Designing a minibinder against a cupin barrel protein

The target, a Cupin 2 conserved barrel domain-containing protein from Chloroflexota, possibly one domain of it: MPKIEYSTRLAYPPTDTRRIDPVESSPDNYKVLLENEHVRMLEMIVPAGGSDNKHSHPDETVYFITGGKTSIVDENGDTMEAELPGGATKWHPAWTHQVTNTGDTEIRAFIVDSKK

The starting 94-residue minibinder: DYEDFDYDKEELQKIVDEFYENMKRGKSPEERLERGVELIKKVKGKSSEYRPLVRILFLQAYAAYAKEELKIDDEEAEEAFEEVEEKLEEYLEQ

Predicted starting complex, target first:
């Protein structure tokens, strides 16, 4: 068994206070399906050509029920384009972003937000 | 009142708790995967979307545990997620 060297360290303070709740900022796009001490599970719906508002997720897993084309802008203003099919599963570390559906079909997904 | 997706919230709540317990009590990555497969296979079909939802709940629990226990960075966590997702698909096809 490898040995781990320990040092005395304080726990890090709570992180970014700029978290923006997707259900509050984009109530037309996000619905809570379940929430407990471990996860918050959401359903996301973005109509063709529509967008949500800027919001934050912790570490998240996304399952695309229906896929599509998106343009995503993060909090630094960097833009990412993606096209994913239905059935695709993606994991992403915590971030703040805004999503635009640049396609001609509705995007519907399940999202699982991690709580510690 | 949501017509497009019918799900059992109490069942999902129990499954999430079991997935997280499995991660903490498991003795190996293989044991956690095998137990996760057992739990997923017990879910009876309701809609075509229900089993995928249960699957991603497992994957999120796995990713969360891996980051917490291994203190790995985001890129390593993404790699772990993709690896376990591939193995999970293999087991579920049995």
């Amino acid at each position: 068994m490898p040995k781990i060297e320990y040092s005395t360290r304080l726990a890090y303070p709570p992180t970014d206070t700029r978290r923006i709740d997707p259900v509050e900022s984009s109530p037309d796009n996000y619905k809570v399906l379940l929430e407990n001490e471990h996860v918050r599970m959401l359903e996301m719906i973005v109509p063709a050509g529509g967008s949500d508002n800027k919001h934050s997720h912790p570490d998240e897993t996304v399952y695309f029920i229906t896929g599509g084309k998106t343009s995503i802008v993060d909090e630094n203003g960097d833009t990412m384009e993606a096209e994913l099919p239905g059935g695709a599963t993606k994991w992403h570390p915590a971030w703040t972003h805004q999503v635009t559906n640049t396609g001609d079909t509705e995007i519907r997904a399940f999202i699982v937000d991690s709580k510690k | 009142d949501y017509e497009d997706f019918d799900y059992d919230k109490e069942e999902l709540q129990k499954i999430v708790d079991e997935f997280y317990e499995n991660m903490k009590r498991g003795k190996s990555p293989e044991e956690r995967l095998e137990r996760g497969v057992e739990l997923i296979k017990k879910v009876k079909g309701k809609s075509s979307e229900y089993r995928p939802l249960v699957r991603i709940l497992f994957l999120q629990a796995y990713a969360a545990y891996a980051k917490e226990e291994l203190k790995i960075d985001d890129e390593e966590a993404e790699e772990a997620f993709e690896e376990v997702e591939e193995k999970l698909e293999e087991y579920l096809e049995q």

The site lies mostly on the target's strands, where Leu33, Leu34, Met41, Tyr63, Trp91, Phe110 and Val112 are bordered by polar loop residues. The binder meets it with its N-terminal loop and helices 1, 3 and 4. All structures and binding effects here come from computation, not experiment.

Each mutant is compared with the parent, the best design so far. Changes are always in the binder, and three-letter names denote target residues unless marked as the binder's.

We begin with tyrosine 20 to valine, leucine 53 to isoleucine and aspartate 74 to tryptophan. The tyrosine touches His38 and Val39, the leucine Met41 and Phe110, and the aspartate Pro93, near the like-charged Asp59. Predicted affinity is much lower. Valine loses Val39, isoleucine keeps its partners, and tryptophan reaches Trp91, while helix 4 loses contacts elsewhere. The bulky ring may displace that helix, though no change is isolated.

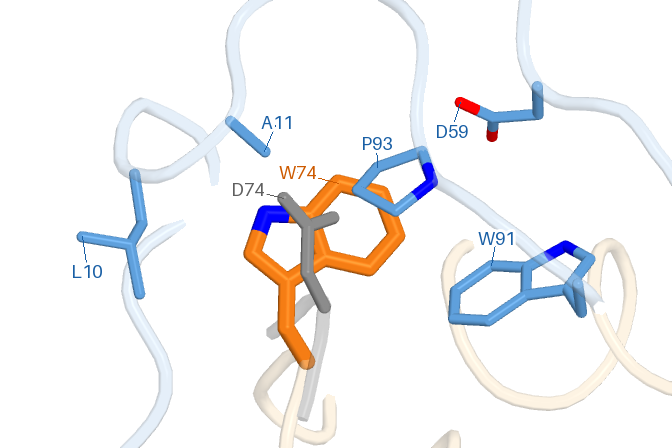
Aspartate 74 to tryptophan near Asp59, Trp91 and Pro93, with the old side chain gray, the new one orange and target residues blue. Throughout, dashed lines are the polar contacts of just the one model drawn; the text counts only contacts that most of the models share.

Next come phenylalanine 5 to leucine, tyrosine 7 to phenylalanine and proline 52 to isoleucine. The phenylalanine touches Leu33 and Phe110, the tyrosine hydrogen-bonds to Leu33's backbone, and the proline meets Tyr63. Predicted binding is about the same. Leucine keeps both partners, position 7 lets go, and isoleucine adds Phe110, so gain and loss may cancel.

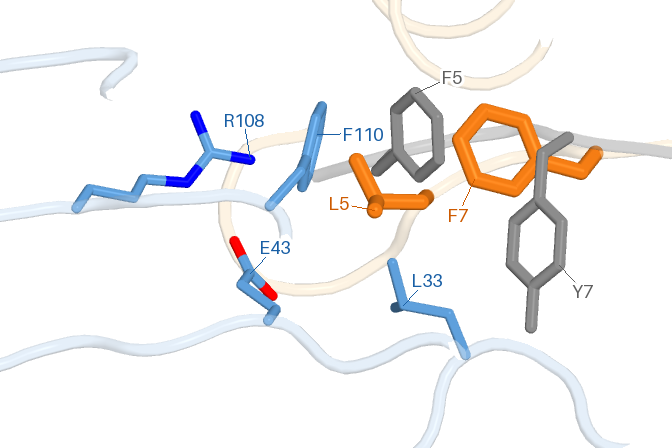
Phenylalanine 5 to leucine and tyrosine 7 to phenylalanine, near Leu33 and Phe110.

Now take glutamate 49 to alanine, leucine 59 to methionine and glutamate 78 to alanine. These residues respectively touch Ile65 and Phe110, graze Thr89, and rest against Trp91. The mutant is predicted to bind much worse. Position 49 loses Ile65, methionine only brushes Thr61, and position 78 keeps Trp91. Alanine may cover these hydrophobic surfaces too thinly.

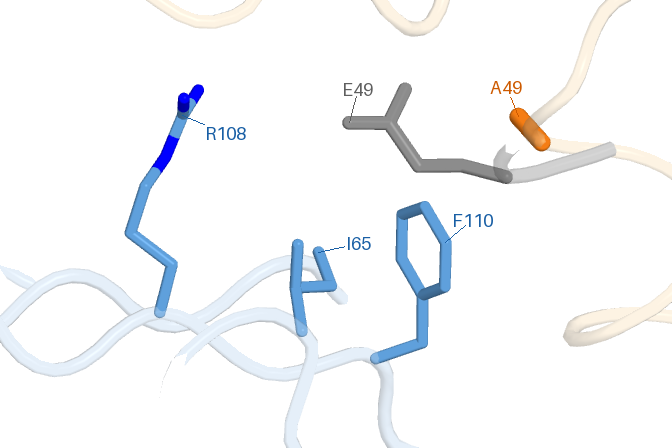
Glutamate 49 to alanine, with Ile65, Arg108 and Phe110.

Another mutant combines leucine 57 to alanine with lysine 71 to glycine. The leucine lies against Met41 and Val112, while the loop lysine has no stable partner. The pair is predicted to stabilize the complex. Alanine only skims the leucine's partners and glycine makes no lasting contact, but the binder's Leu12 now reaches Met41 and its Asp17 hydrogen-bonds to Asn36. Removing bulk may let helix 1 settle closer. Both changes enter the parent.

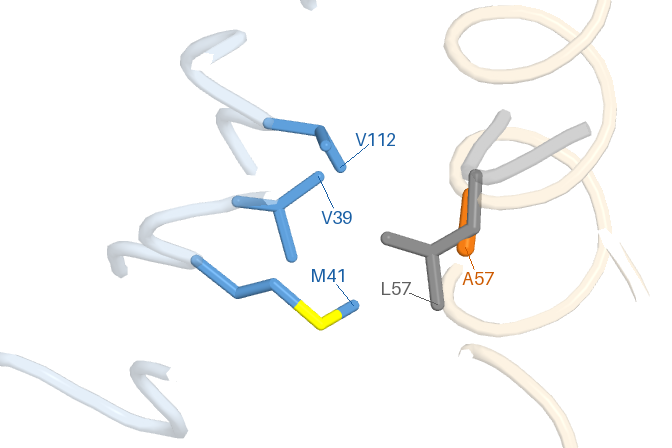
Leucine 57 to alanine, with Val39, Met41 and Val112.

Consider leucine 12 to tryptophan with glutamate 75 to isoleucine. The leucine contacts Leu34 and Met41, and the glutamate has no regular partner. The predicted effect is strongly negative. Tryptophan keeps both contacts and isoleucine gains none, while the binder's Glu49 loses a salt bridge to Arg108. The large ring may fit poorly.

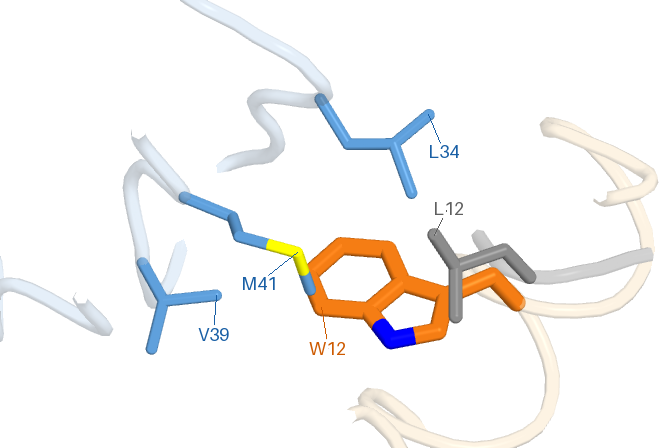
Leucine 12 to tryptophan, with Leu34, Val39 and Met41.

In helix 3 we try leucine 53 to alanine, alanine 63 to glycine and glutamate 68 to aspartate. The leucine spans Leu33, Met41 and Phe110, the alanine touches Trp91, and the glutamate is free. This mutant is expected to be a far weaker binder. Position 53 loses Leu33, glycine loses Trp91, and aspartate just grazes Lys116. Thinner packing and a helix loosened by glycine are plausible causes.

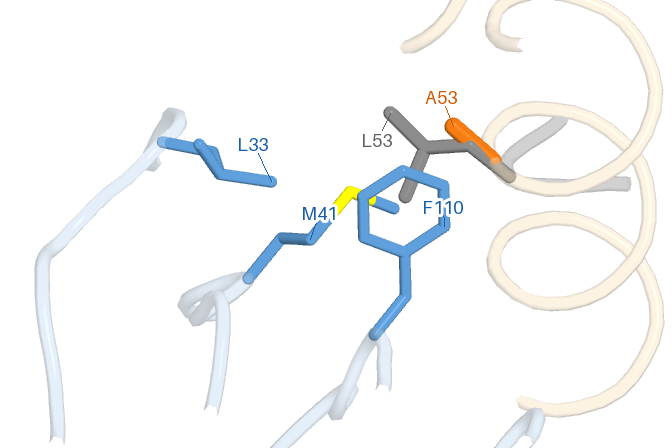
Leucine 53 to alanine, with Leu33, Met41 and Phe110.

The next changes are tyrosine 2 to phenylalanine, glutamate 3 to alanine and proline 52 to isoleucine. The tyrosine brushes Glu43 and Arg108, the glutamate has no firm contact, and the proline touches Tyr63. Predicted affinity is higher. Phenylalanine nestles among Asn29, Tyr30, Lys31, Glu43 and Ile45, alanine's backbone hydrogen-bonds to Glu43, and isoleucine adds Phe110. Better packing may help, as may removing an acid near Glu43, but the credit cannot be divided. All three are carried forward.

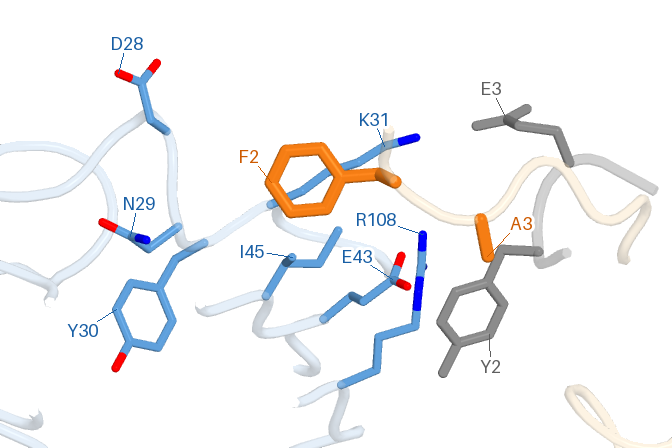
Tyrosine 2 to phenylalanine and glutamate 3 to alanine near Tyr30, Glu43 and Ile45, with the old binder overlaid on the new pose.

We turn to valine 16 to serine, glutamine 60 to tyrosine and phenylalanine 81 to asparagine. The valine lightly touches Asn36, His38, Val39 and Met41. The glutamine hydrogen-bonds to Thr61 and Trp91, and the phenylalanine covers Thr61, Thr89, Lys90 and Trp91. Predicted binding is far worse. The mutant cannot be placed reliably, so its contacts are unknown. Crowding at 60 or lost hydrophobic surface could be responsible.

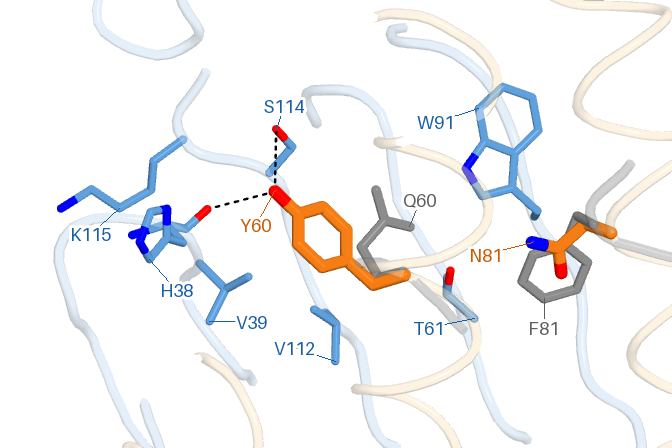
Glutamine 60 to tyrosine and phenylalanine 81 to asparagine, with Thr61, Trp91, Val112 and Ser114.

Phenylalanine 81 to asparagine is now combined with valine 16 to methionine and alanine 64 to leucine. The phenylalanine and valine sit as before, and the alanine grazes Ser114. The set is predicted to destabilize the complex greatly. Methionine meets Met41, leucine finds no partner, and asparagine retains only Trp91. A small polar group probably cannot replace the ring's broad contact.

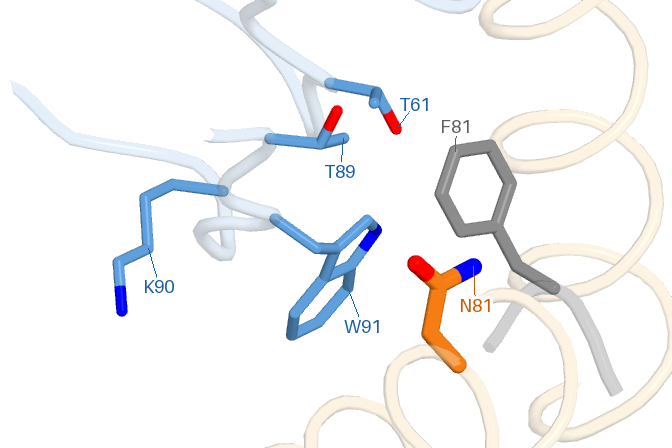
Phenylalanine 81 to asparagine, with Thr61, Thr89, Lys90 and Trp91.

Take leucine 70 to glutamate with glutamate 78 to glutamine. The leucine has no stable target contact, and the glutamate leans on Trp91. The predicted effect is neutral. Position 70 stays free, while glutamine keeps Trp91 and hydrogen-bonds to its backbone. Length may matter more than charge at 78.

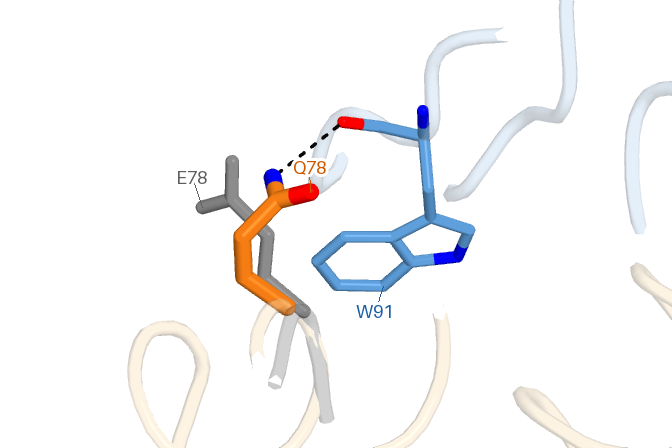
Glutamate 78 to glutamine, beside Trp91.

Next are leucine 12 to valine, aspartate 17 to proline and alanine 64 to proline. The leucine touches Leu34 and Met41, the aspartate hydrogen-bonds to Asn36, and the alanine skims Ser114. Predicted affinity is far lower. The pose shifts, none of the new residues holds a contact, and the binder's Lys67 loses its salt bridge to Asp59. Proline lacks the backbone hydrogen a helix needs, so both helices may distort.

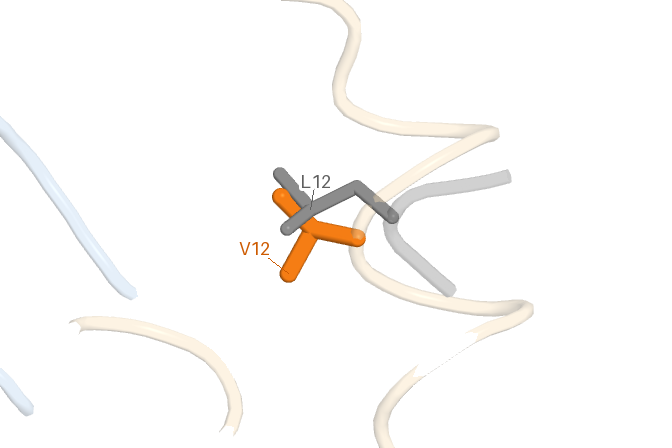
Leucine 12 to valine, with the old binder overlaid on the new pose and no target residue near enough to draw.

Another mutant joins phenylalanine 5 to leucine, leucine 70 to glutamate and glutamate 78 to glutamine. The phenylalanine touches Phe110, position 70 is free, and the glutamate touches Trp91. It is predicted to bind much like the parent. Glutamine again bonds to Trp91's backbone, and leucine adds Leu33 as the binder's Tyr7 stops resting on it, apparently an even trade.

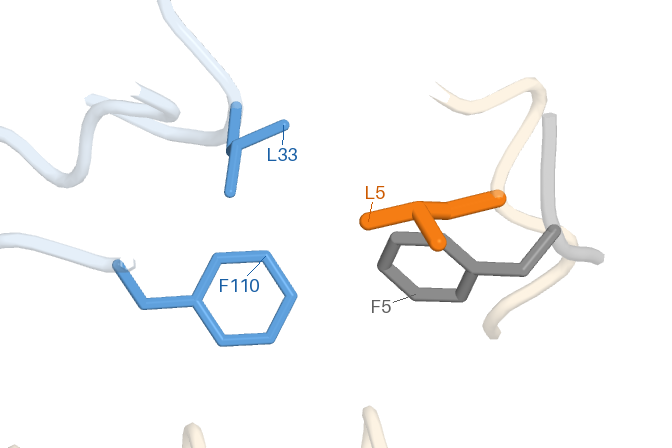
Phenylalanine 5 to leucine, with Leu33 and Phe110.

Phenylalanine 5 to leucine also comes with glutamate 49 to aspartate and alanine 63 to valine. The first two residues touch Phe110, and the alanine touches Trp91. Predicted affinity is essentially unchanged. All keep their partners and leucine adds Leu33, suggesting room for modest differences in size.

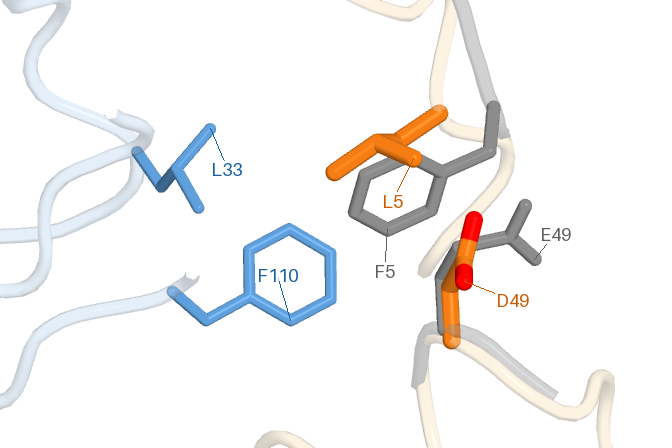
Phenylalanine 5 to leucine and glutamate 49 to aspartate, with Leu33 and Phe110.

Now consider leucine 12 to phenylalanine and leucine 59 to glycine. The first leucine contacts Leu34 and Met41, and the second brushes Thr61 and Thr89. A much weaker binder is expected. Phenylalanine keeps its partners, glycine has none, and the binder's Gln13 loses Asn36. The ring may nudge helix 1, or glycine may weaken helix 3.

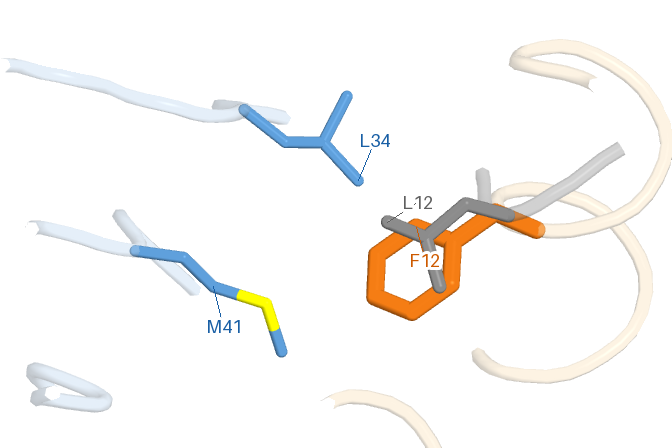
Leucine 12 to phenylalanine, with Leu34 and Met41.

We next make aspartate 1 to arginine, phenylalanine 2 to leucine and leucine 12 to tyrosine. The aspartate's backbone hydrogen-bonds to Arg108, the phenylalanine occupies the patch around Tyr30, and the leucine meets Leu34 and Met41. The mutant is predicted to bind far worse. Arginine loses Arg108 and the new leucine retains only Glu43. Tyrosine keeps its partners, but helix 1 loses its hydrogen bonds to Asn36, again suggesting that a ring fits badly at 12.

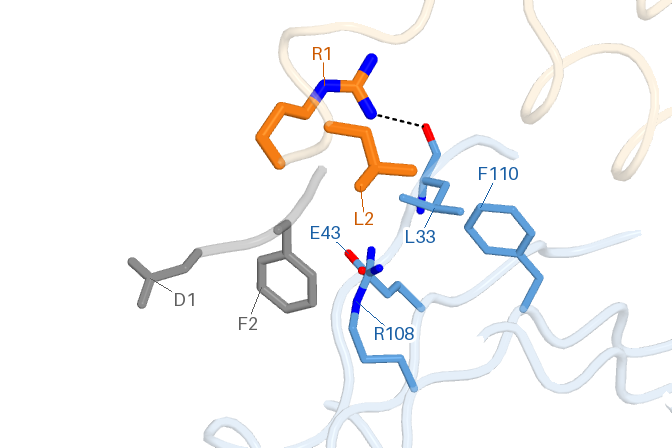
Phenylalanine 2 to leucine and aspartate 1 to arginine near Glu43 and Arg108, with the old binder overlaid on the new pose.

Then come phenylalanine 2 to glutamate, glutamine 13 to serine and glutamine 60 to histidine. The phenylalanine sits by Tyr30, glutamine 13 touches Leu34 and bonds to Asn36, and glutamine 60 bonds to Thr61 and Trp91. Predicted affinity stays about level. Glutamate makes no lasting contact, serine still bonds to Asn36, and histidine bonds to Thr61 and Ser114. Either the ring at 2 is dispensable or the other changes compensate.

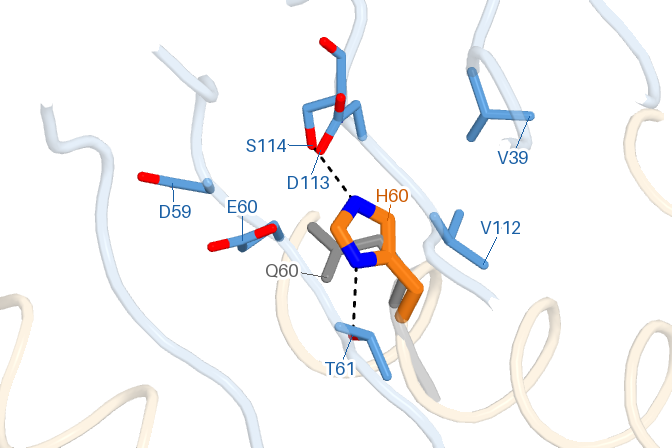
Glutamine 60 to histidine, with Glu60, Thr61, Val112 and Ser114.

The best design carries tyrosine 2 to phenylalanine, glutamate 3 to alanine, proline 52 to isoleucine, leucine 57 to alanine and lysine 71 to glycine. It is predicted to bind far better than the start, with a confidently modelled interface.

Its sequence: DFADFDYDKEELQKIVDEFYENMKRGKSPEERLERGVELIKKVKGKSSEYRILVRIAFLQAYAAYAKEELGIDDEEAEEAFEEVEEKLEEYLEQ

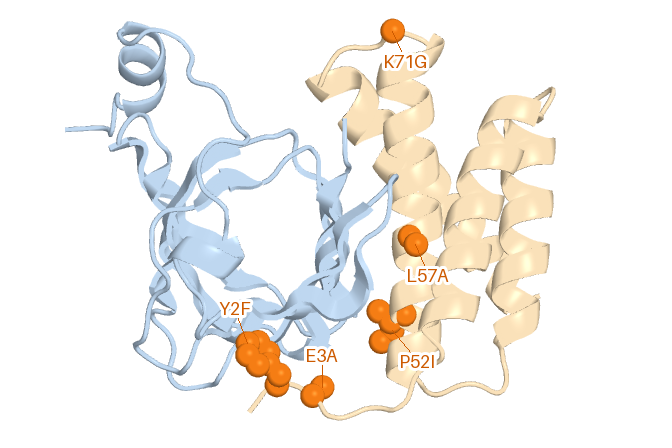
The final complex, with the target pale blue, the binder pale orange and side chains that differ from the start as orange spheres.

Since the changes come in groups, lessons about single positions are inferences. The predictions favor aliphatic side chains at binder positions 52, 53 and 56, covering the surface around Phe110, with a small residue at 57. They favor leucine at 12 against Leu34 and Met41, phenylalanine at 81 beside Trp91, and a hydrogen-bonding glutamine or histidine at 60 facing Thr61. Around this core, the favored design has polar residues at 13 and 17 for Asn36, tyrosine at 20 for His38 and Val39, and lysine at 67 for Asp59. Phenylalanine at 2 packs well but may be optional, and positions 5, 49, 63 and 78 appear to accept conservative changes.

The predictions argue against aromatic rings or valine at 12, shrinking 53 or 81, cutting 49 and 78 back to alanine, and putting proline or glycine within the contacting helices.